The target is a type II toxin-antitoxin system RelE/ParE family toxin from Nitrobacteraceae.

Target sequence: MQLRYSRYVRSDLDTIWDTIAPHGVFTADAWLDKIEARFAQLLQFPYSAPIHSEIAANARALVVERWLVIYSVTSDSVDIIRVVDGARDLSRLDLPTD

Starting antibody Fv, numbered sequentially along each chain: VH: EVQLVESGGGLVQPGGSLRLSCAASGFFINMHVIHWVRQAPGKGLEWVASIIPDDDDTSYADSVKGRFTISADTSKNTAYLQMNSLRAEDTAVYYCARERYYGRHPYMDYWGQGTLVTVSS VL: DIQMTQSPSSLSASVGDRVTITCRASQSIDDNLAWYQQKPGKAPKLLIYSASVLQSGVPSRFSGSRSGTDFTLTISSLQPEDFATYYCQQFDDSTGLKATFGQGTKVEIK

Modelled complex:
């Protein structure tokens, strides 16, 4: 089981960092570390978060405080699709076509 | 706990080859930059090469271009430095280091303990 | 390529002293400079990034500052565990992922 990232994930993490950093760069870095650690949990428990078919077929969303980790599971991978603010309108979210 | 462990160092004759490994744990190398940095005995730090594993984007110091190749296997969470045509001046402790690829602040926040490469007749 | 000139190359100091180490970049690098500490036989350890931000677990006696292309690492009251070699380092975005270290400053007990 491999961990894979969509082309959006780096930009999503940078956006999260930019949101937190005015309150403290160390705090922003610590939150990104926490989010990355939750990716490891998804490799161990890929089906642990509920299905969110309103986002995309087979999409799942893991809550990390104020953020959602949107991912899918294939036969050999956990694909991290997006990492976004939980208050965001998820129906308008850009998704990778693959 | 974030860790980097280098291996593959040893004694080699000039013109020989070695392959160094950097095994990462506690983080995923495909979300980071991996650097090789070397330190000759009694000398300062010299950057050698870097890779962004997801992009297979690489960069090399002029002193090693054409002789060294950095690579990564994300399924093993391991980076490699293939060193060919080794010279006496390549004798050094070789460290691997992690740079955070996101968060807009590039710095090498975690380092391995190094592996010694000795190039001698 | 960007050159980093670090000074002094070595210094002797006593516990309790204020220590200042300087790096000059050959051209503007904004705040893209880090400071590392290295003790004999050990790997370097990140102290300061983005010129002035302390890494987690680094004592507050360490500080970094920038004036133009001049960067300064200050130890306000030197402690026994601070005797080490210090390096500055910049990242050169013009060549992708290239990094450049200063020559190092060895801080020794007087």
């Amino acid at each position: 089981m491999q961990l894979r990232y969509s082309r959006y994930v780096r930009s999503d993490l940078d956006t999260i960092w930019d949101t937190i950093a005015p309150h403290g760069v160390f705090t922003a870095d610590a939150w990104l570390d926490k989010i990355e650690a939750r990716f490891a949990q998804l490799l161990q428990f890929p089906y642990s978060a509920p299905i969110h078919s309103e986002i995309a077929a087979n999409a799942r969303a893991l809550v990390v405080e104020r953020w959602l980790v949107i991912y899918s599971v294939t036969s050999d991978s956990v694909d991290i699709i997006r990492v976004v603010d939980g208050a965001r309108d998820l129906s308008r979210l850009d998704l990778p076509t693959d | 706990e974030v860790q980097l462990v280098e291996s593959g160092g040893g004694l080699v004759q000039p013109g020989g080859s070695l392959r160094l490994s950097c095994a990462a744990s506690g983080f995923f190398i495909n979300m980071h930059v991996i650097h090789w940095v070397r330190q000759a005995p009694g000398k300062g730090l010299e950057w050698v090469a870097s890779i962004i594993p997801d992009d297979d984007d690489t960069s090399y110091a002029d002193s090693v271009k054409g002789r060294f190749t950095i690579s990564a296997d994300t399924s093993k969470n391991t980076a490699y430095l293939q060193m060919n045509s080794l010279r006496a001046e390549d004798t050094a402790v070789y460290y691997c280091a992690r740079e955070r690829y996101y968060g807009r602040h590039p710095y090498m926040d975690y380092w391995g303990q190094g592996t010694l490469v000795t190039v001698s007749s | 390529d960007i050159q980093m000139t670090q000074s002094p190359s070595s210094l002797s100091a006593s516990v309790g002293d204020r220590v200042t180490i300087t790096c000059r970049a050959s051209q503007s690098i904004d705040d893209n400079l880090a400071w590392y500490q290295q003790k004999p036989g050990k790997a370097p350890k990140l102290l300061i990034y983005s010129a002035s931000v302390l890494q987690s677990g680094v004592p507050s006696r360490f500080s970094g500052s920038r004036s133009g292309t001049d960067f300064t690492l200050t130890i306000s009251s030197l402690q026994p565990e601070d005797f080490a070699t210090y390096y500055c380092q910049q990242f050169d975005d013009s060549t992708g992922l290239k990094a450049t270290f200063g020559q190092g400053t060895k801080v020794e007990i007087k």

All structures and binding outcomes are computed rather than measured, and may be mistaken.

In round 1, VH Tyr102Ser and Arg104Asp are predicted to weaken the interface greatly. Within CDR-H3, serine gives up the tyrosine's packing against target Leu13 and Leu32 and its hydrogen bond to Glu36. The charge reversal removes a salt bridge to target Asp18, so both nonpolar and electrostatic losses probably contribute.

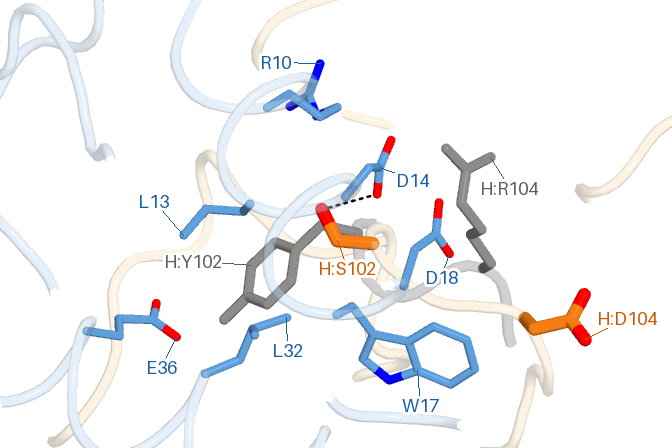
VH Tyr102Ser and Arg104Asp with target Leu13, Asp18, Leu32 and Glu36, showing old side chains gray, new ones orange and target residues blue. Here and below, any dashes link polar atoms that lie close in one sampled model; the text goes by what most predictions agree on, which may be fewer bonds.

The round 2 mutant, VH Asp54Glu, Gly103Lys and Arg104His, should bind less avidly than the working design, still the starting Fv. The glycine's backbone hydrogen bonds to target Asp14 and Trp17 disappear, and the salt bridge to target Asp18 becomes a hydrogen bond.

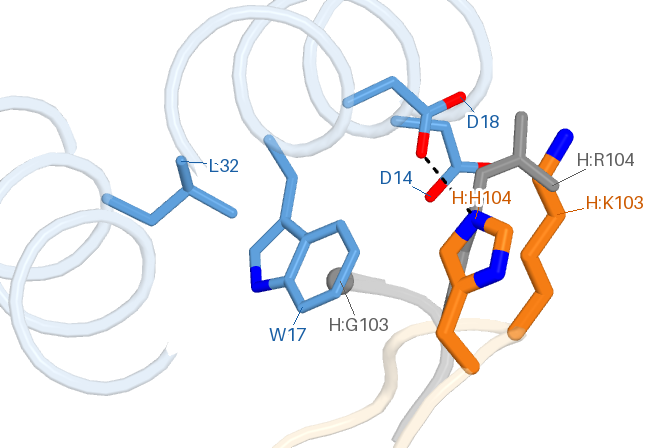
VH Arg104His and Gly103Lys with target Asp14, Trp17 and Asp18.

With VH Tyr102Val and His105Arg in round 3, predicted affinity improves, and both edits are kept. Valine forfeits the hydrogen bond to target Glu36 but nestles among Leu13, Asp14, Trp17 and Leu32. Arginine retains the histidine's contact with target Trp17, reaches Val25 and forms a salt bridge with Asp29. Either the compact hydrophobic fit or the charge pair could explain the gain.

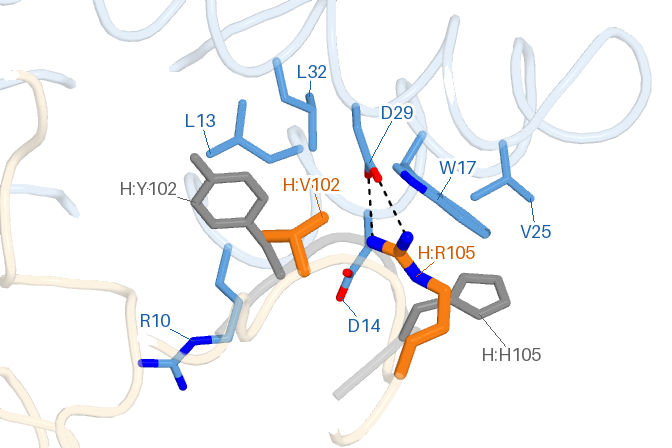
VH Tyr102Val and His105Arg with target Leu13, Trp17, Asp29 and Leu32.

In round 4, VH Phe28Glu, Arg100Lys and Val102Leu are computed to be very harmful to binding, and no reliable pose emerges. The CDR-H1 phenylalanine normally lies against target Leu3, Phe39, Ala40 and Leu43, a nonpolar patch unlikely to welcome glutamate, though the other edits may share responsibility.

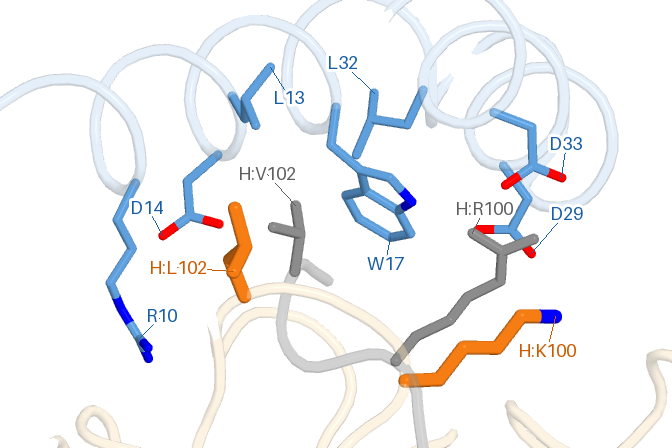
VH Val102Leu and Arg100Lys with target Leu13, Trp17, Asp29 and Asp33.

After VH Phe27Glu and VL Tyr49Arg in round 5, expected binding is sharply reduced. Glutamate hydrogen-bonds to target Tyr5, and the framework arginine trades contact with target Val25 for a salt bridge to Asp33. However, the pose shifts and VH Phe28 leaves target Glu36 and Phe39, which may outweigh these gains.

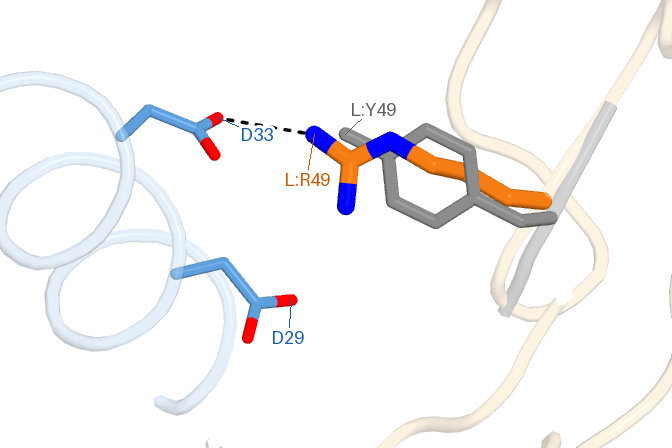
VL Tyr49Arg with target Asp29 and Asp33, the old binder overlaid on the new pose.

Modelling indicates that VH His32Tyr and Tyr101Thr strengthen the interface in round 6, and both join the working design. The new CDR-H1 tyrosine preserves a hydrogen bond to target Glu36 and adds packing against it. Threonine only grazes target Arg10, where the former ring rested, so the added packing is the likelier, though unisolated, benefit.

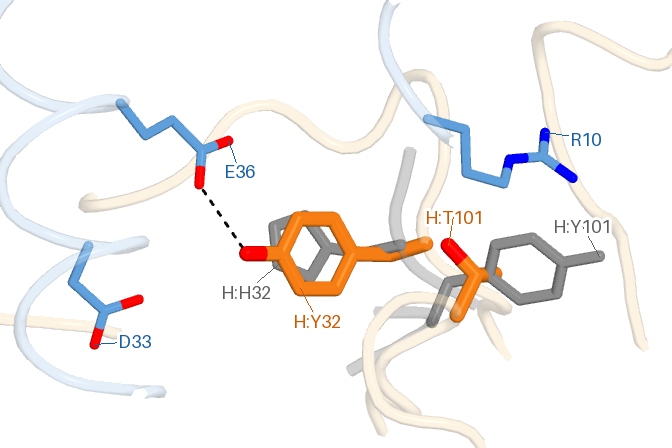
VH His32Tyr and Tyr101Thr with target Arg10, Asp33 and Glu36.

The round 7 mutant, VH Asp54Gly and Arg104Met, is expected to bind far less avidly. The CDR-H2 aspartate only brushes target Tyr5, and the arginine no longer has a stable partner. Although VH Met31 loses contact with target Val9, the contacts do not explain so large a drop.

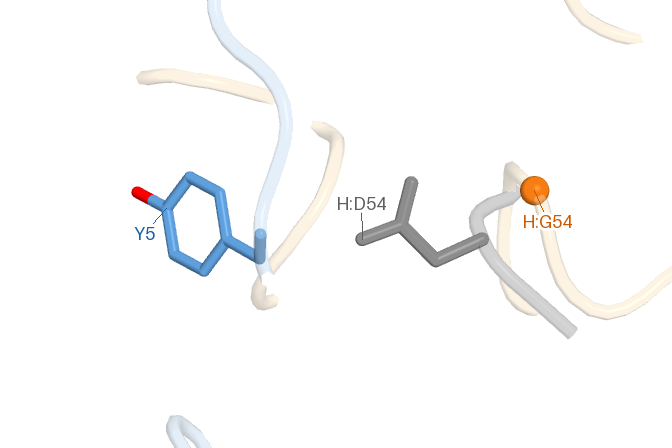
VH Asp54Gly with target Tyr5.

With VH Ile52Asp and Arg105Tyr in round 8, predicted affinity is greatly diminished, and the Fv cannot be placed reliably. The isoleucine makes little contact to begin with, whereas the arginine pairs with target Asp29, a salt bridge that neutral tyrosine cannot reproduce.

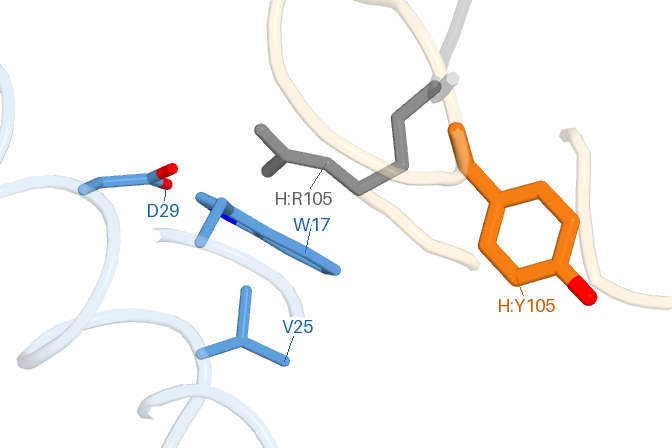
VH Arg105Tyr with target Trp17, Val25 and Asp29.

In round 9, VH Tyr32Ile and Arg100His with VL Tyr49Asn are very harmful to modelled binding, leaving the pose uncertain. Isoleucine's side chain cannot hydrogen-bond to target Glu36, and mostly neutral histidine probably cannot sustain the arginine's salt bridges to target Asp29 and Asp33.

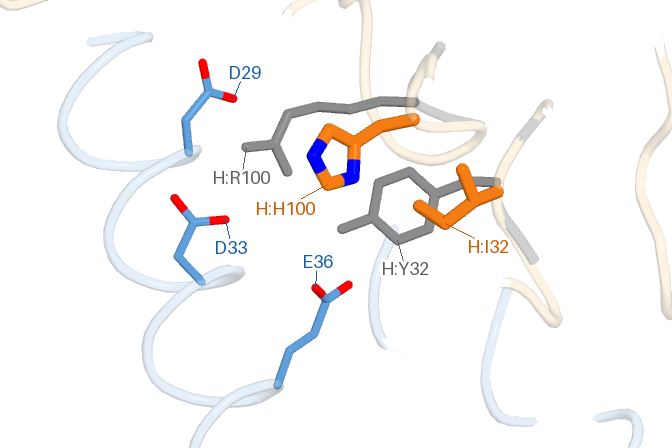
VH Arg100His and Tyr32Ile with target Asp29, Asp33 and Glu36.

After VH Tyr32Phe and Gly103Asn with VL Ser56Asn in round 10, predicted binding falls steeply, without a dependable pose. Phenylalanine lacks a hydroxyl to offer target Glu36, and replacing glycine may distort the backbone that bonds to target Asp14.

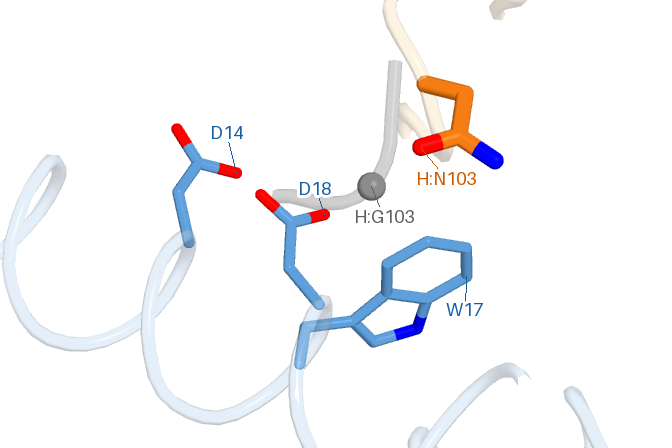
VH Gly103Asn, overlaid on the earlier pose, with target Asp14, Trp17 and Asp18.

The model suggests that VH Phe28Leu and Gly103Phe severely weaken the interface in round 11. No clear arrangement is found, but leucine may cover the patch around target Phe39 less fully, while a bulky ring may crowd the CDR-H3 backbone.

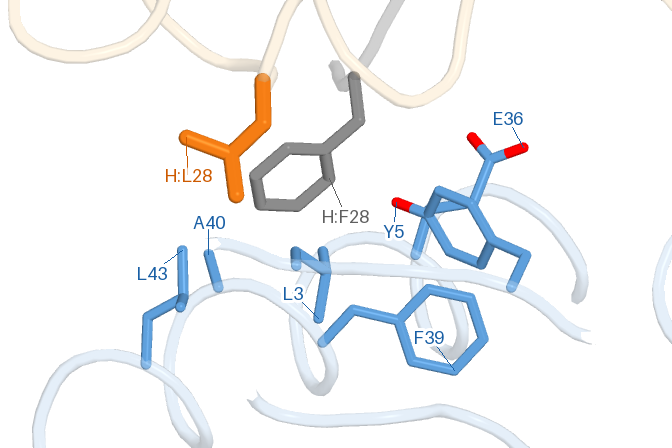
VH Phe28Leu with target Leu3, Phe39, Ala40 and Leu43.

The round 12 mutant, VH Phe28Trp, Arg100Phe and Arg105Glu, is predicted to bind much less avidly, and its placement is unresolved. Both arginines facing target Asp29 are gone, and the incoming glutamate is probably repelled. The effect of tryptophan cannot be separated from these losses.

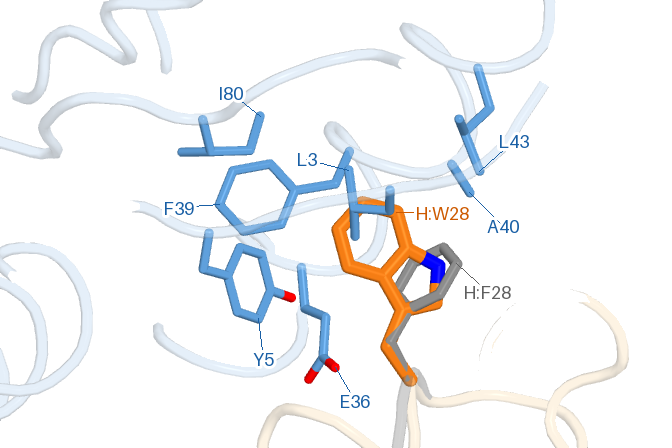
VH Phe28Trp, overlaid on the earlier pose, with target Leu3, Phe39 and Leu43.

With VH Tyr32Trp and VL Leu54His in round 13, computed affinity declines. Tryptophan loses the tyrosine's hydrogen bond and packing at target Glu36, suggesting that a larger ring cannot replace a well-placed hydroxyl. The CDR-L2 histidine merely skims target Phe26.

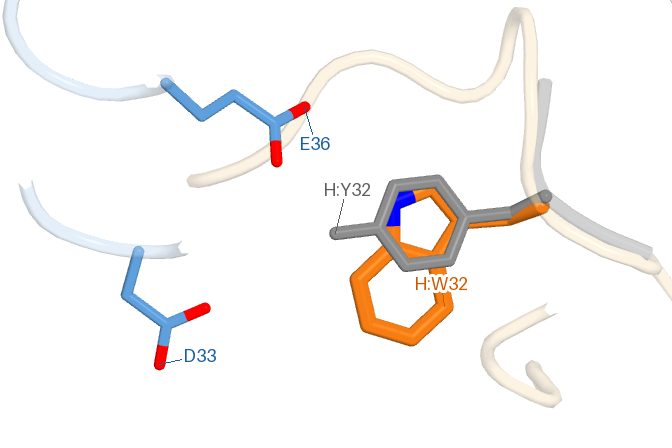
VH Tyr32Trp with target Asp33 and Glu36.

In round 14, VH Val102Thr with VL Tyr49Asp and Leu54Gln harms predicted binding. Threonine resembles valine in shape but keeps only the packing against target Leu13, perhaps because its hydroxyl suits this largely nonpolar site poorly. The VL aspartate also loses the tyrosine's contact with target Val25.

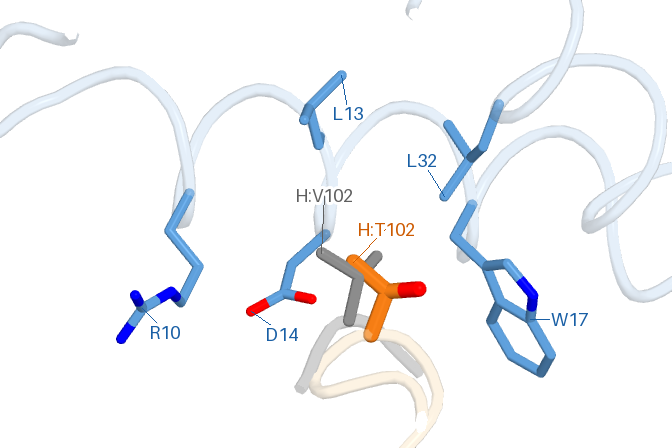
VH Val102Thr with target Leu13, Asp14, Trp17 and Leu32.

After VH Arg100His and Gly103Asn with VL Tyr49Asn in round 15, expected binding is greatly reduced, and no trustworthy pose results. VH Tyr32 is intact here, but apparently cannot compensate for disturbing the residues that hold target Asp14, Val25, Asp29 and Asp33.

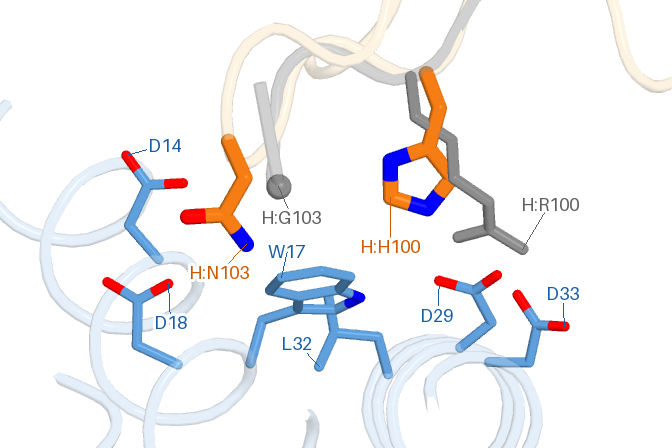
VH Arg100His and Gly103Asn with target Asp14, Asp29 and Asp33.

According to the model, VH Val102Ser and Tyr107Phe weaken the interface severely in round 16. Serine hydrogen-bonds to target Asp29 but abandons Leu13, Trp17 and Leu32, while VH Phe28 loses target Glu36 and Phe39. Since VH Tyr107 hardly meets the target, the lost valine packing is the more plausible cause.

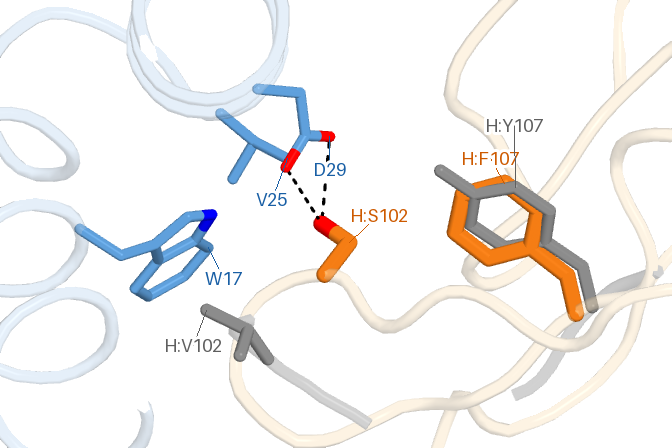
VH Val102Ser and Tyr107Phe with target Trp17, Val25 and Asp29, the old binder overlaid on the new pose.

The round 17 mutant, VH Phe27Asn, Asn30Phe and Thr101Val, is expected to bind more avidly and becomes the working design. VH position 30 exchanges a hydrogen bond to the target Leu3 backbone for packing that extends from Tyr5 to Val9 and Arg10, plus a backbone hydrogen bond to Arg10. Valine also rests against target Arg10, and the VH Pro53 backbone bonds to it, while VH position 27 stays peripheral. Enclosing that long arginine side chain may account for the improvement.

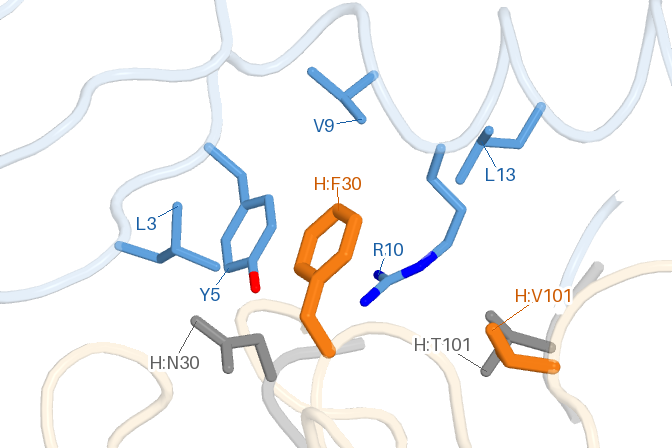
VH Asn30Phe and Thr101Val with target Tyr5, Val9 and Arg10.

With VH Phe28Tyr and Arg100Tyr in round 18, predicted affinity drops far below that of the working design. In a shifted pose, VH Tyr28 no longer reaches target Phe39 or Leu43, possibly because its hydroxyl is costly to bury. VH Tyr100 finds no lasting contact to replace the salt bridges to target Asp29 and Asp33.

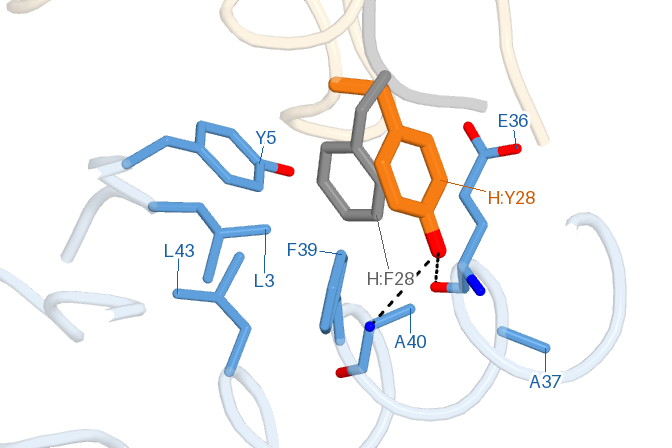
VH Phe28Tyr with target Leu3, Glu36, Phe39 and Leu43.

The best design overall comes from round 17 and is predicted to bind far better than the start. It carries VH Phe27Asn, Asn30Phe, His32Tyr, Tyr101Val, Tyr102Val and His105Arg, with VL unchanged.

Final design: VH: EVQLVESGGGLVQPGGSLRLSCAASGNFIFMYVIHWVRQAPGKGLEWVASIIPDDDDTSYADSVKGRFTISADTSKNTAYLQMNSLRAEDTAVYYCARERVVGRRPYMDYWGQGTLVTVSS VL: DIQMTQSPSSLSASVGDRVTITCRASQSIDDNLAWYQQKPGKAPKLLIYSASVLQSGVPSRFSGSRSGTDFTLTISSLQPEDFATYYCQQFDDSTGLKATFGQGTKVEIK

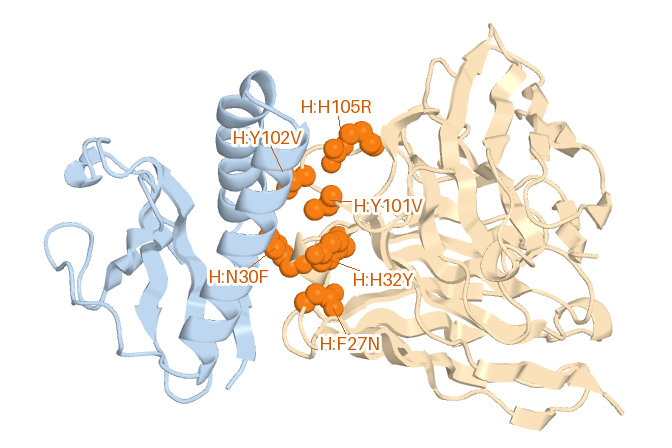
The final complex, with the target pale blue, the binder pale orange and side chains that differ from the start as orange spheres.

The predictions favor an interface carried by CDR-H1 and CDR-H3, although every round combines edits, so individual preferences remain inferences. In CDR-H1, they favor VH Phe28 on the nonpolar patch of target Leu3, Phe39, Ala40 and Leu43, VH Phe30 across target Tyr5, Val9 and Arg10, and VH Tyr32 hydrogen-bonded to target Glu36. In CDR-H3, they favor compact hydrophobic residues, with VH Val101 against target Arg10 and VH Val102 among target Leu13, Trp17 and Leu32. Complementary charges complete the site: VH Arg100 pairs with target Asp29 and Asp33, VH Arg105 with target Asp29, and VH Asp55 of CDR-H2 with target Arg10.

The predictions disfavor replacing VH Phe28, Gly103 or either salt-bridging arginine, placing small polar residues at VH position 102, and removing the aromatic ring of VL Tyr49. New polar contacts appear to be a poor trade when they cost the hydrophobic packing of VH Phe28 or Val102.